The starting design was a 63-residue minibinder against an Apple domain-containing protein from Tigriopus californicus.

Target sequence: MDHINMKADVLLLWLFFWFHDVMAQKGLQCFVPGECLDSQILGAMPTNSSRECWRYCQSVTGCTWFTFYKDSQVCTPLSGCLRLSNEKCQDNCISGEEECPEVQCGVHGRCYGALEGIRKVANAKECASMCRHRDECFWNTYDPEHESCMMTNDCPLLDRSCSNCSSSERDDGCQHR

Starting binder: QKLKDYPFDVPIPISFNGGPPQLMRVRDVHKWSDEELKKLKKFLLYLRDKRGVEVPQKYLDAL

The binder laid its second strand along a target loop, with the backbone of its Arg25 hydrogen-bonded to target Leu42 and Ala44. Several nonpolar binder side chains gathered around target Ile41, while the binder's helix crossed the strand residues Tyr69, Val74 and Thr76 of the target and reached its Glu35.

Every structure and binding outcome here was predicted, and none was measured. Each round altered the template, meaning the best design up to that point, and changes were carried forward only where stated.

## Round 1: position 46

The change p.Tyr46Glu replaced a helix tyrosine that hydrogen-bonded to target Glu35 and lay against target Tyr69. With it in place, the target was predicted to be engaged far worse than by the template. No reliable complex emerged, plausibly because the ring was gone and an acid now faced another acid.

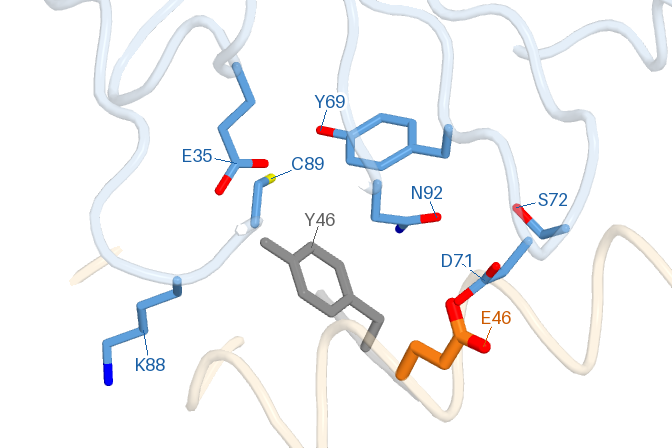
The p.Tyr46Glu site, with the old side chain gray, the new one orange and target residues, including Glu35 and Tyr69, blue. The close-ups each come from a single predicted structure, whose polar contacts are dashed; the text goes by what most predictions agree on, which may be fewer bonds.

## Round 2: positions 27, 32, 43 and 51

Next came p.Arg27Phe + p.Trp32Lys + p.Phe43Met + p.Arg51Ile. In the binder's loop, Arg27 grazed target Ala44 and Tyr56, and Trp32 covered target Ala44 through Pro46. On the helix, Phe43 sat on target Tyr69, Val74 and Thr76, and Arg51 formed a salt bridge with target Glu35. The set left the modelled hold far looser than the template's. The binder had no dependable placement, and lost aromatic packing or lost charge pairing could each have contributed.

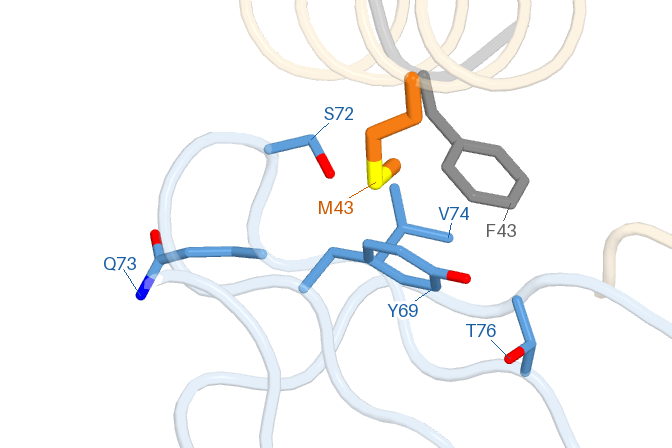
The p.Phe43Met change overlaid on the template's pose, near target Tyr69, Val74 and Thr76.

## Round 3: position 24

On the second strand, p.Met24Tyr replaced a methionine resting on target Ile41, Gly43 and Ala44. Built into the template, it greatly loosened predicted binding. No convincing arrangement remained, and I suspect the hydroxyl was poorly accommodated on this nonpolar patch.

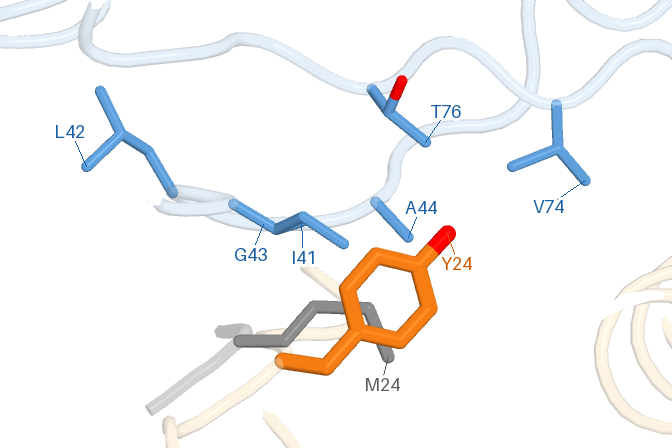
The p.Met24Tyr site beside target Ile41, Gly43 and Ala44.

## Round 4: positions 27, 36, 43 and 46

The set p.Arg27Tyr + p.Glu36Arg + p.Phe43Ser + p.Tyr46Phe altered the loop arginine near target Tyr56, a helix glutamate against target Pro46, and both helix aromatics on target Tyr69. It was likely a setback. The binding mode became uncertain; serine would cover much less surface than phenylalanine, but its share of the loss could not be separated.

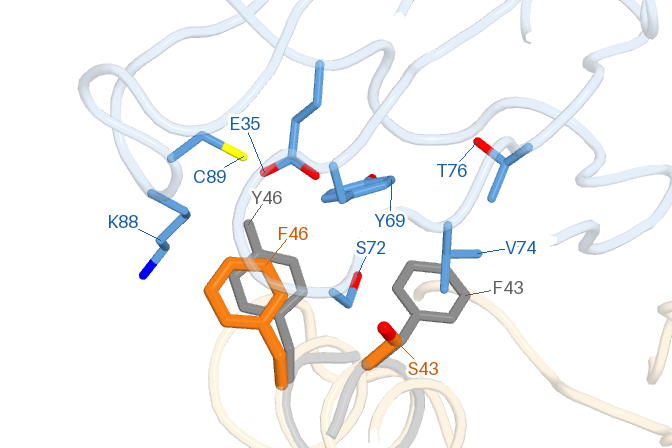
The p.Phe43Ser + p.Tyr46Phe pair on the template's pose, with target Glu35, Tyr69 and Val74.

## Round 5: position 27

Here p.Arg27Ala shortened the loop residue that only brushed target Ala44 and Tyr56. With alanine there, computed engagement was far worse than the template's. No trustworthy pose was found, and such light original contacts did not explain so large a loss.

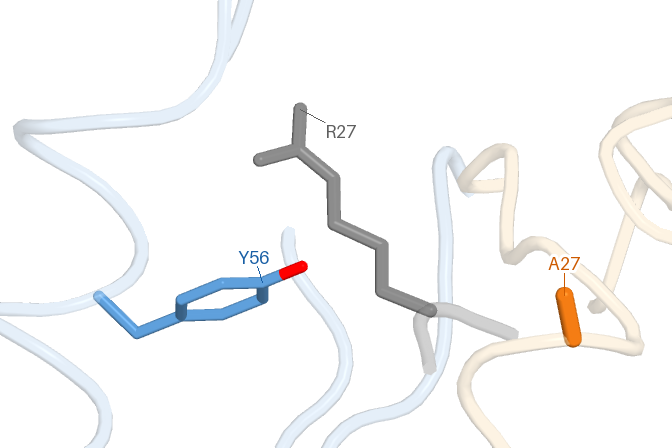
The p.Arg27Ala change superposed on the template's pose, near target Tyr56.

## Round 6: positions 16, 43, 47 and 50

This round made p.Phe16Tyr + p.Phe43Met + p.Leu47Pro + p.Lys50Thr. Binder Phe16, in a loop, and Leu47, in the helix, both touched target Ile41; Phe43 covered the target's strands, and Lys50 just reached target Lys88. The combination left the predicted grip much looser. The complex was unresolved, and although proline within a helix is a natural suspect, it was not tested alone.

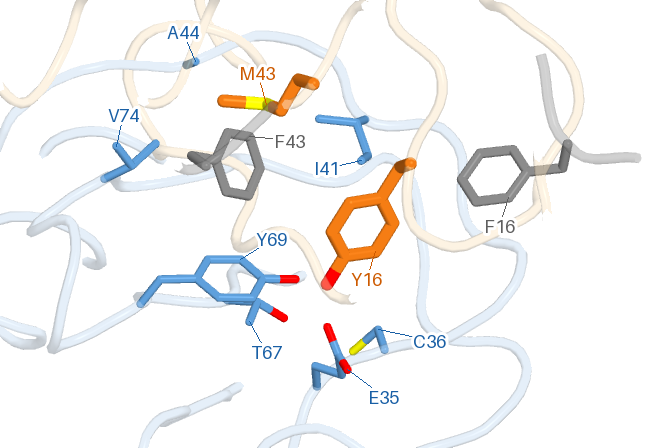
The p.Phe16Tyr + p.Phe43Met pair on the template's pose, with target Ile41, Tyr69 and Val74.

## Round 7: position 43

The change p.Phe43His exchanged the helix ring lying on target Tyr69, Val74 and Thr76. Introduced into the template, it weakened modelled binding. The binder could not be placed with confidence, perhaps because a smaller, polar ring matched this largely hydrophobic surface less well.

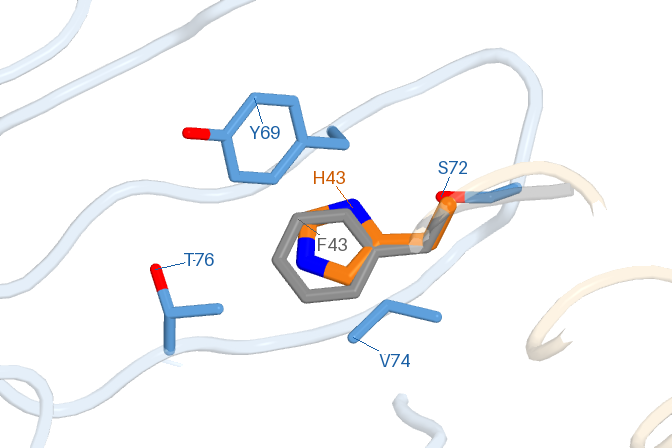
The p.Phe43His site facing target Tyr69, Val74 and Thr76.

## Round 8: positions 14, 36, 46 and 51

In p.Ile14Ala + p.Glu36Leu + p.Tyr46Phe + p.Arg51Lys, the original first-strand isoleucine touched target Ile41, the glutamate met target Pro46, and the tyrosine and arginine both bonded to target Glu35. The result was likely a major setback. No credible complex formed in the model. The last two swaps look conservative, yet they removed a hydroxyl and a guanidinium, which may have added to the cost of the others.

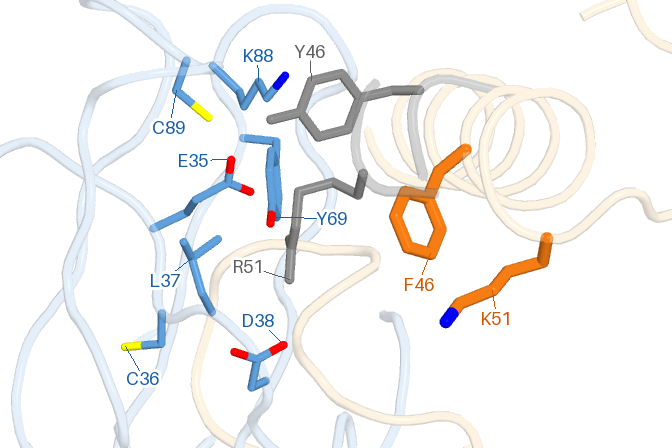
The p.Tyr46Phe + p.Arg51Lys pair on the template's pose, near target Glu35, Leu37 and Tyr69.

## Round 9: position 43

Next, p.Phe43Val replaced the ring over target Tyr69, Val74 and Thr76. With valine in place, predicted engagement fell far below the template's. The pose was uncertain, suggesting that hydrophobicity alone was insufficient: valine has less reach and suits helices less well.

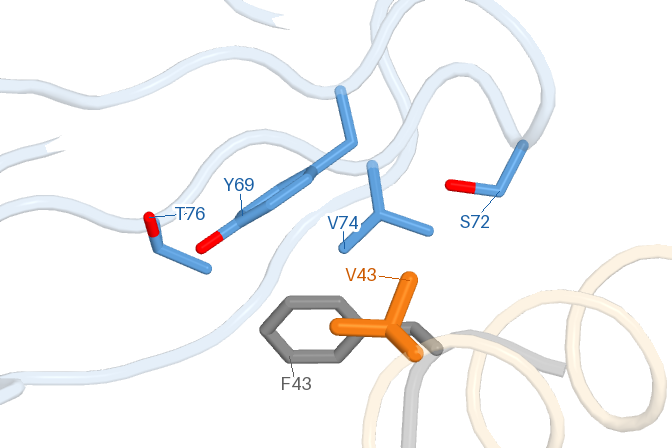
The p.Phe43Val site opposite target Tyr69, Val74 and Thr76.

## Round 10: positions 16, 25, 43 and 51

The set p.Phe16Asn + p.Arg25Thr + p.Phe43Asp + p.Arg51Phe changed residues that met, respectively, the target's Ile41, loop backbone, Val74 patch and Glu35. It left the computed hold far looser. No clear binding mode survived, plausibly reflecting both polar substitutions at nonpolar contacts and removal of the salt bridge.

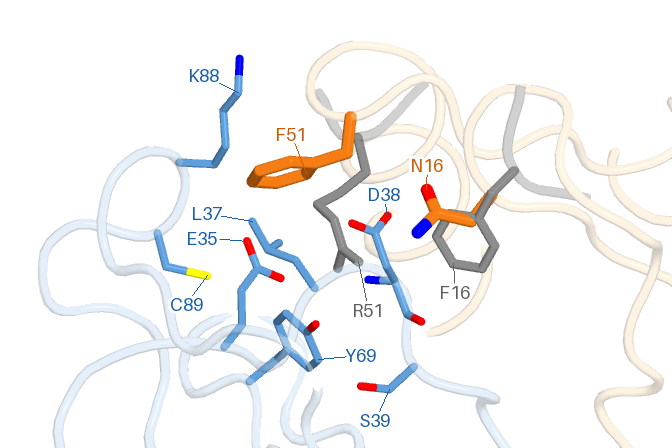
The p.Phe16Asn + p.Arg51Phe pair on the template's pose, with target Glu35, Leu37 and Asp38.

## Round 11: positions 25, 27, 32 and 39

With p.Arg25Met + p.Arg27Val + p.Trp32Val + p.Lys39Asn, the changes fell on strand and loop residues around target Ala44 and on a helix lysine hydrogen-bonded to target Gln73. Together they sharply weakened predicted binding. Placement was unreliable; the shorter side chains may have fallen short of their partners, though no single change could be blamed.

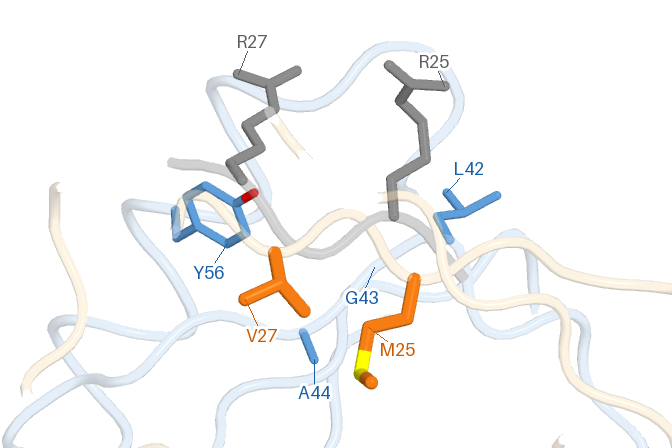
The p.Arg25Met + p.Arg27Val pair on the template's pose, beside target Leu42, Ala44 and Tyr56.

## Round 12: position 36

Early in the helix, p.Glu36Ile replaced the glutamate leaning on target Pro46. This was likely a large setback. There was no dependable pose, and the old contact offered little explanation, though glutamate often stabilizes the start of a helix.

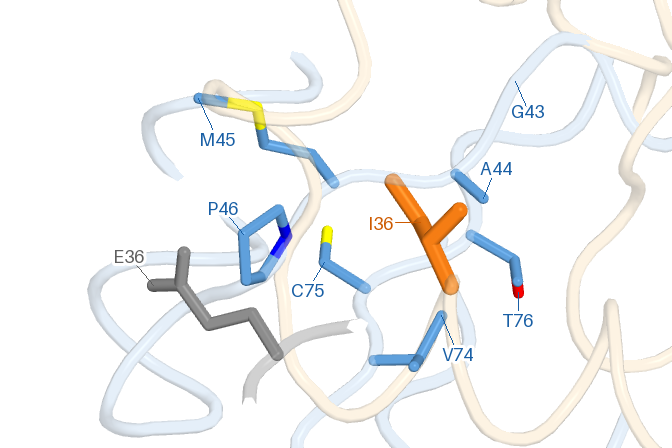
The p.Glu36Ile change overlaid on the template's pose, near target Met45, Pro46 and Val74.

## Round 13: positions 24, 32, 39 and 46

The set p.Met24Trp + p.Trp32Val + p.Lys39His + p.Tyr46Phe replaced partners of target Ile41, Met45, Gln73 and Glu35, respectively. With these in place, modelled engagement was far poorer than the template's. The binder found no convincing seat, possibly because packing and hydrogen bonds were disturbed across the whole face.

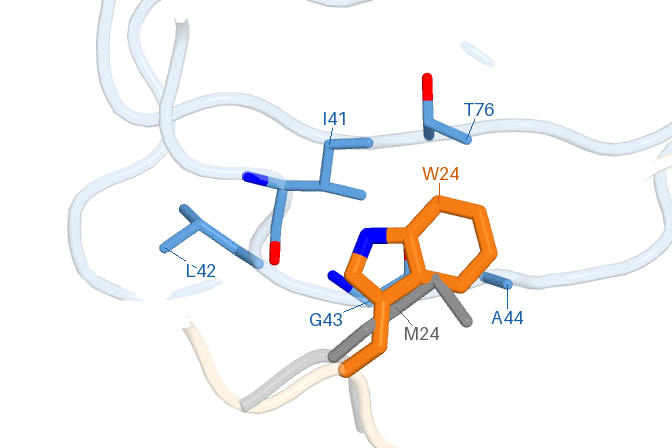
The p.Met24Trp change on the template's pose, with target Ile41, Gly43 and Ala44.

## Round 14: position 24

The change p.Met24Phe replaced the strand methionine on target Ile41, Gly43 and Ala44. It left the predicted hold about as it was, and the template kept methionine. Phenylalanine covered the same residues, and binder Tyr46 gained contact with target Lys88, but binder Gln22 left target Gln40 and binder Arg25 lost its bond to target Leu42. A ring was apparently tolerable, pointing to the hydroxyl as tyrosine's problem.

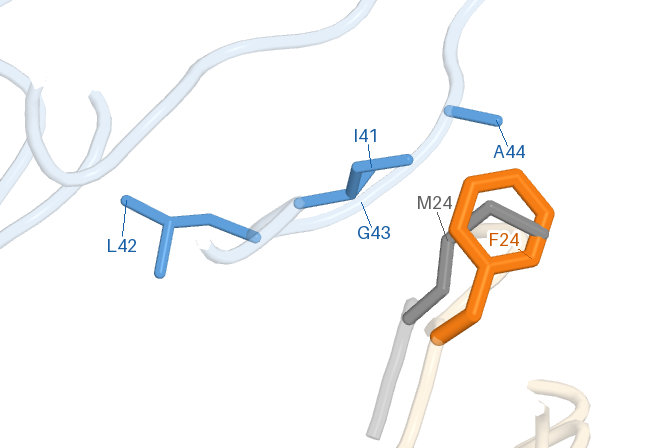
The p.Met24Phe site against target Ile41, Gly43 and Ala44.

## Round 15: position 27

In the loop, p.Arg27Pro replaced the arginine skimming target Ala44 and Tyr56. Built into the template, it greatly tightened predicted binding, and this variant became the new template. Proline made only glancing contact with target Ala44, Met45 and Tyr56, too little to explain the gain. Since alanine had fared badly, I would infer that proline's constrained backbone helped set the loop's shape, and that simply removing arginine was not the cause.

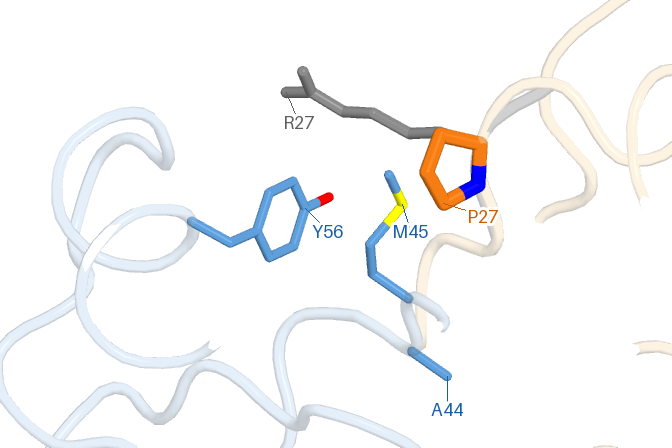
The p.Arg27Pro site near target Ala44, Met45 and Tyr56.

## Round 16: positions 11, 14, 23 and 50

Then came p.Pro11Tyr + p.Ile14Leu + p.Leu23Pro + p.Lys50Val. On the binder's strands, Pro11 had no consistent partner, Ile14 rested on target Ile41, and Leu23 grazed target Gln40 through Leu42; helix residue Lys50 now made a backbone hydrogen bond to target Lys88. The set was likely an improvement, and all four changes joined the template.

Binder Val50 kept that bond and added packing against target Lys88. Binder Tyr11 still lacked a partner, Leu14 eased away from target Ile41, and Pro23 remained peripheral. The added packing may have helped, but so might effects within the binder's fold.

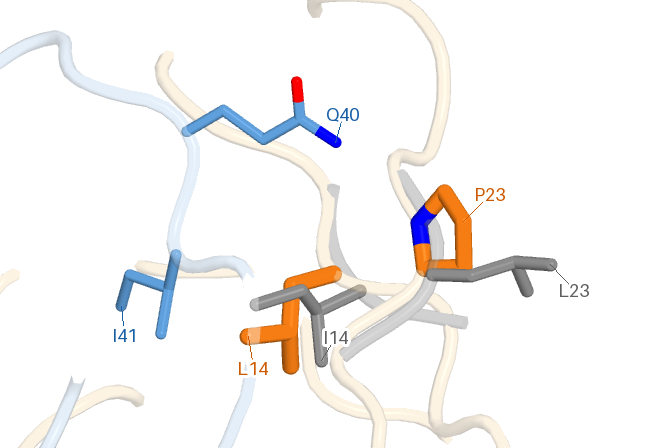
The p.Ile14Leu + p.Leu23Pro pair beside target Gln40 and Ile41.

## Round 17: position 24

Here p.Met24Gln replaced the methionine still covering target Ile41, Gly43 and Ala44. With glutamine there, the target was predicted to be engaged far worse than by the template. Glutamine still touched target Ile41 and hydrogen-bonded to its backbone and that of target Leu42, but gave up the other packing. Binder Arg25 lost its bond to target Leu42, and binder Lys42 its packing on target Asp71. The amide seemed to compete with the backbone pairing while covering less nonpolar surface.

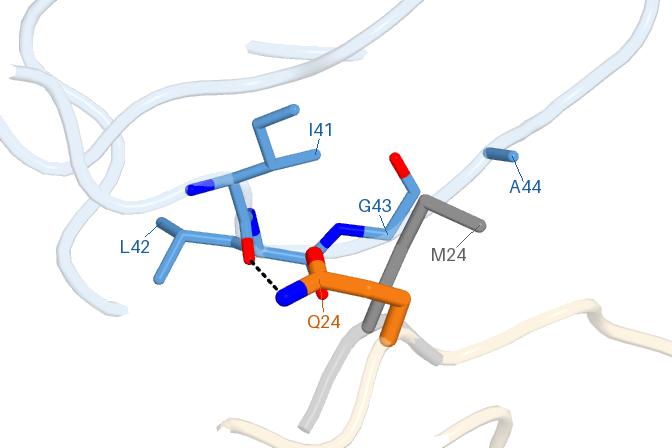
The p.Met24Gln site along target Ile41 through Ala44.

## Round 18: positions 22, 26, 36 and 43

The set p.Gln22Asn + p.Val26Gly + p.Glu36Asp + p.Phe43Tyr altered strand residues touching target Gln40 and, faintly, Ala44, plus helix residues on target Pro46 and the Val74 patch. It left the modelled hold far looser than the template's. With no reliable structure, shorter reach, a more flexible strand and the added hydroxyl all remained possible causes.

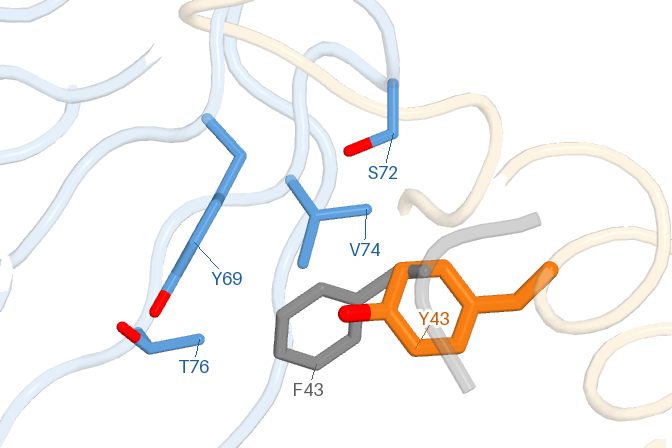
The p.Phe43Tyr change on the template's pose, facing target Tyr69, Val74 and Thr76.

## Round 19: position 43

The change p.Phe43His, now in the updated template, again replaced the ring on target Tyr69, Val74 and Thr76. It greatly loosened predicted binding. Histidine touched the same residues and binder Arg51 gained a bond to the backbone of target Cys36, but binder Lys42 lost its packing and salt bridge with target Asp71. Keeping the same neighbours apparently did not make a polar ring equivalent to a nonpolar one.

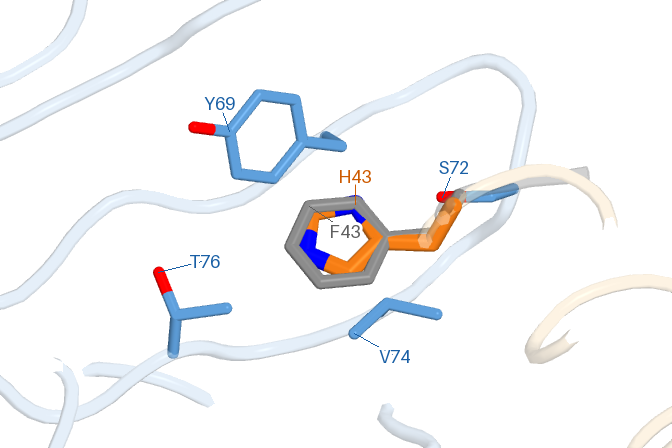
The p.Phe43His site with target Tyr69, Ser72, Val74 and Thr76.

## The best design and what the target favors

The round 16 variant ranked highest, with predicted binding far better than the start's and a confidently modelled interface. It carried p.Pro11Tyr + p.Ile14Leu + p.Leu23Pro + p.Arg27Pro + p.Lys50Val.

Final binder: QKLKDYPFDVYIPLSFNGGPPQPMRVPDVHKWSDEELKKLKKFLLYLRDVRGVEVPQKYLDAL

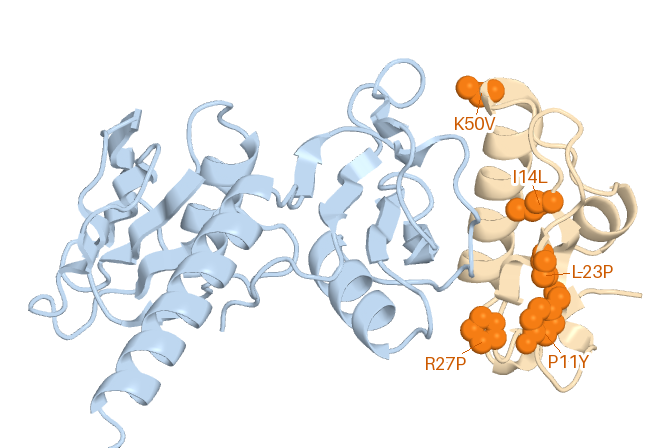
The final complex, with the target pale blue, the binder pale orange and side chains differing from the start as orange spheres.

The predictions favored a binder that paired its backbone with the target's loop at binder position 25 and surrounded target Ile41 with nonpolar side chains at 16, 24 and 47. Position 24 accepted methionine or phenylalanine, while 43 did best with phenylalanine over target Tyr69, Val74 and Thr76. Proline at 27, which lay against target Met45 in the final model, gave the only gain traceable to a single change; valine at 50 was favored only as part of a group.

Around this core, the best model kept binder Trp32 and Glu36 on target Pro46, and binder Tyr46 and Arg51 bonded to target Glu35. Binder Asn17, Lys39 and Lys42 supplied polar partners for target Asp38, Gln73 and Asp71, though none was tested alone. The predictions argued against tyrosine or glutamine at 24, histidine or valine at 43, alanine at 27, isoleucine at 36, and an acid at 46 facing target Glu35.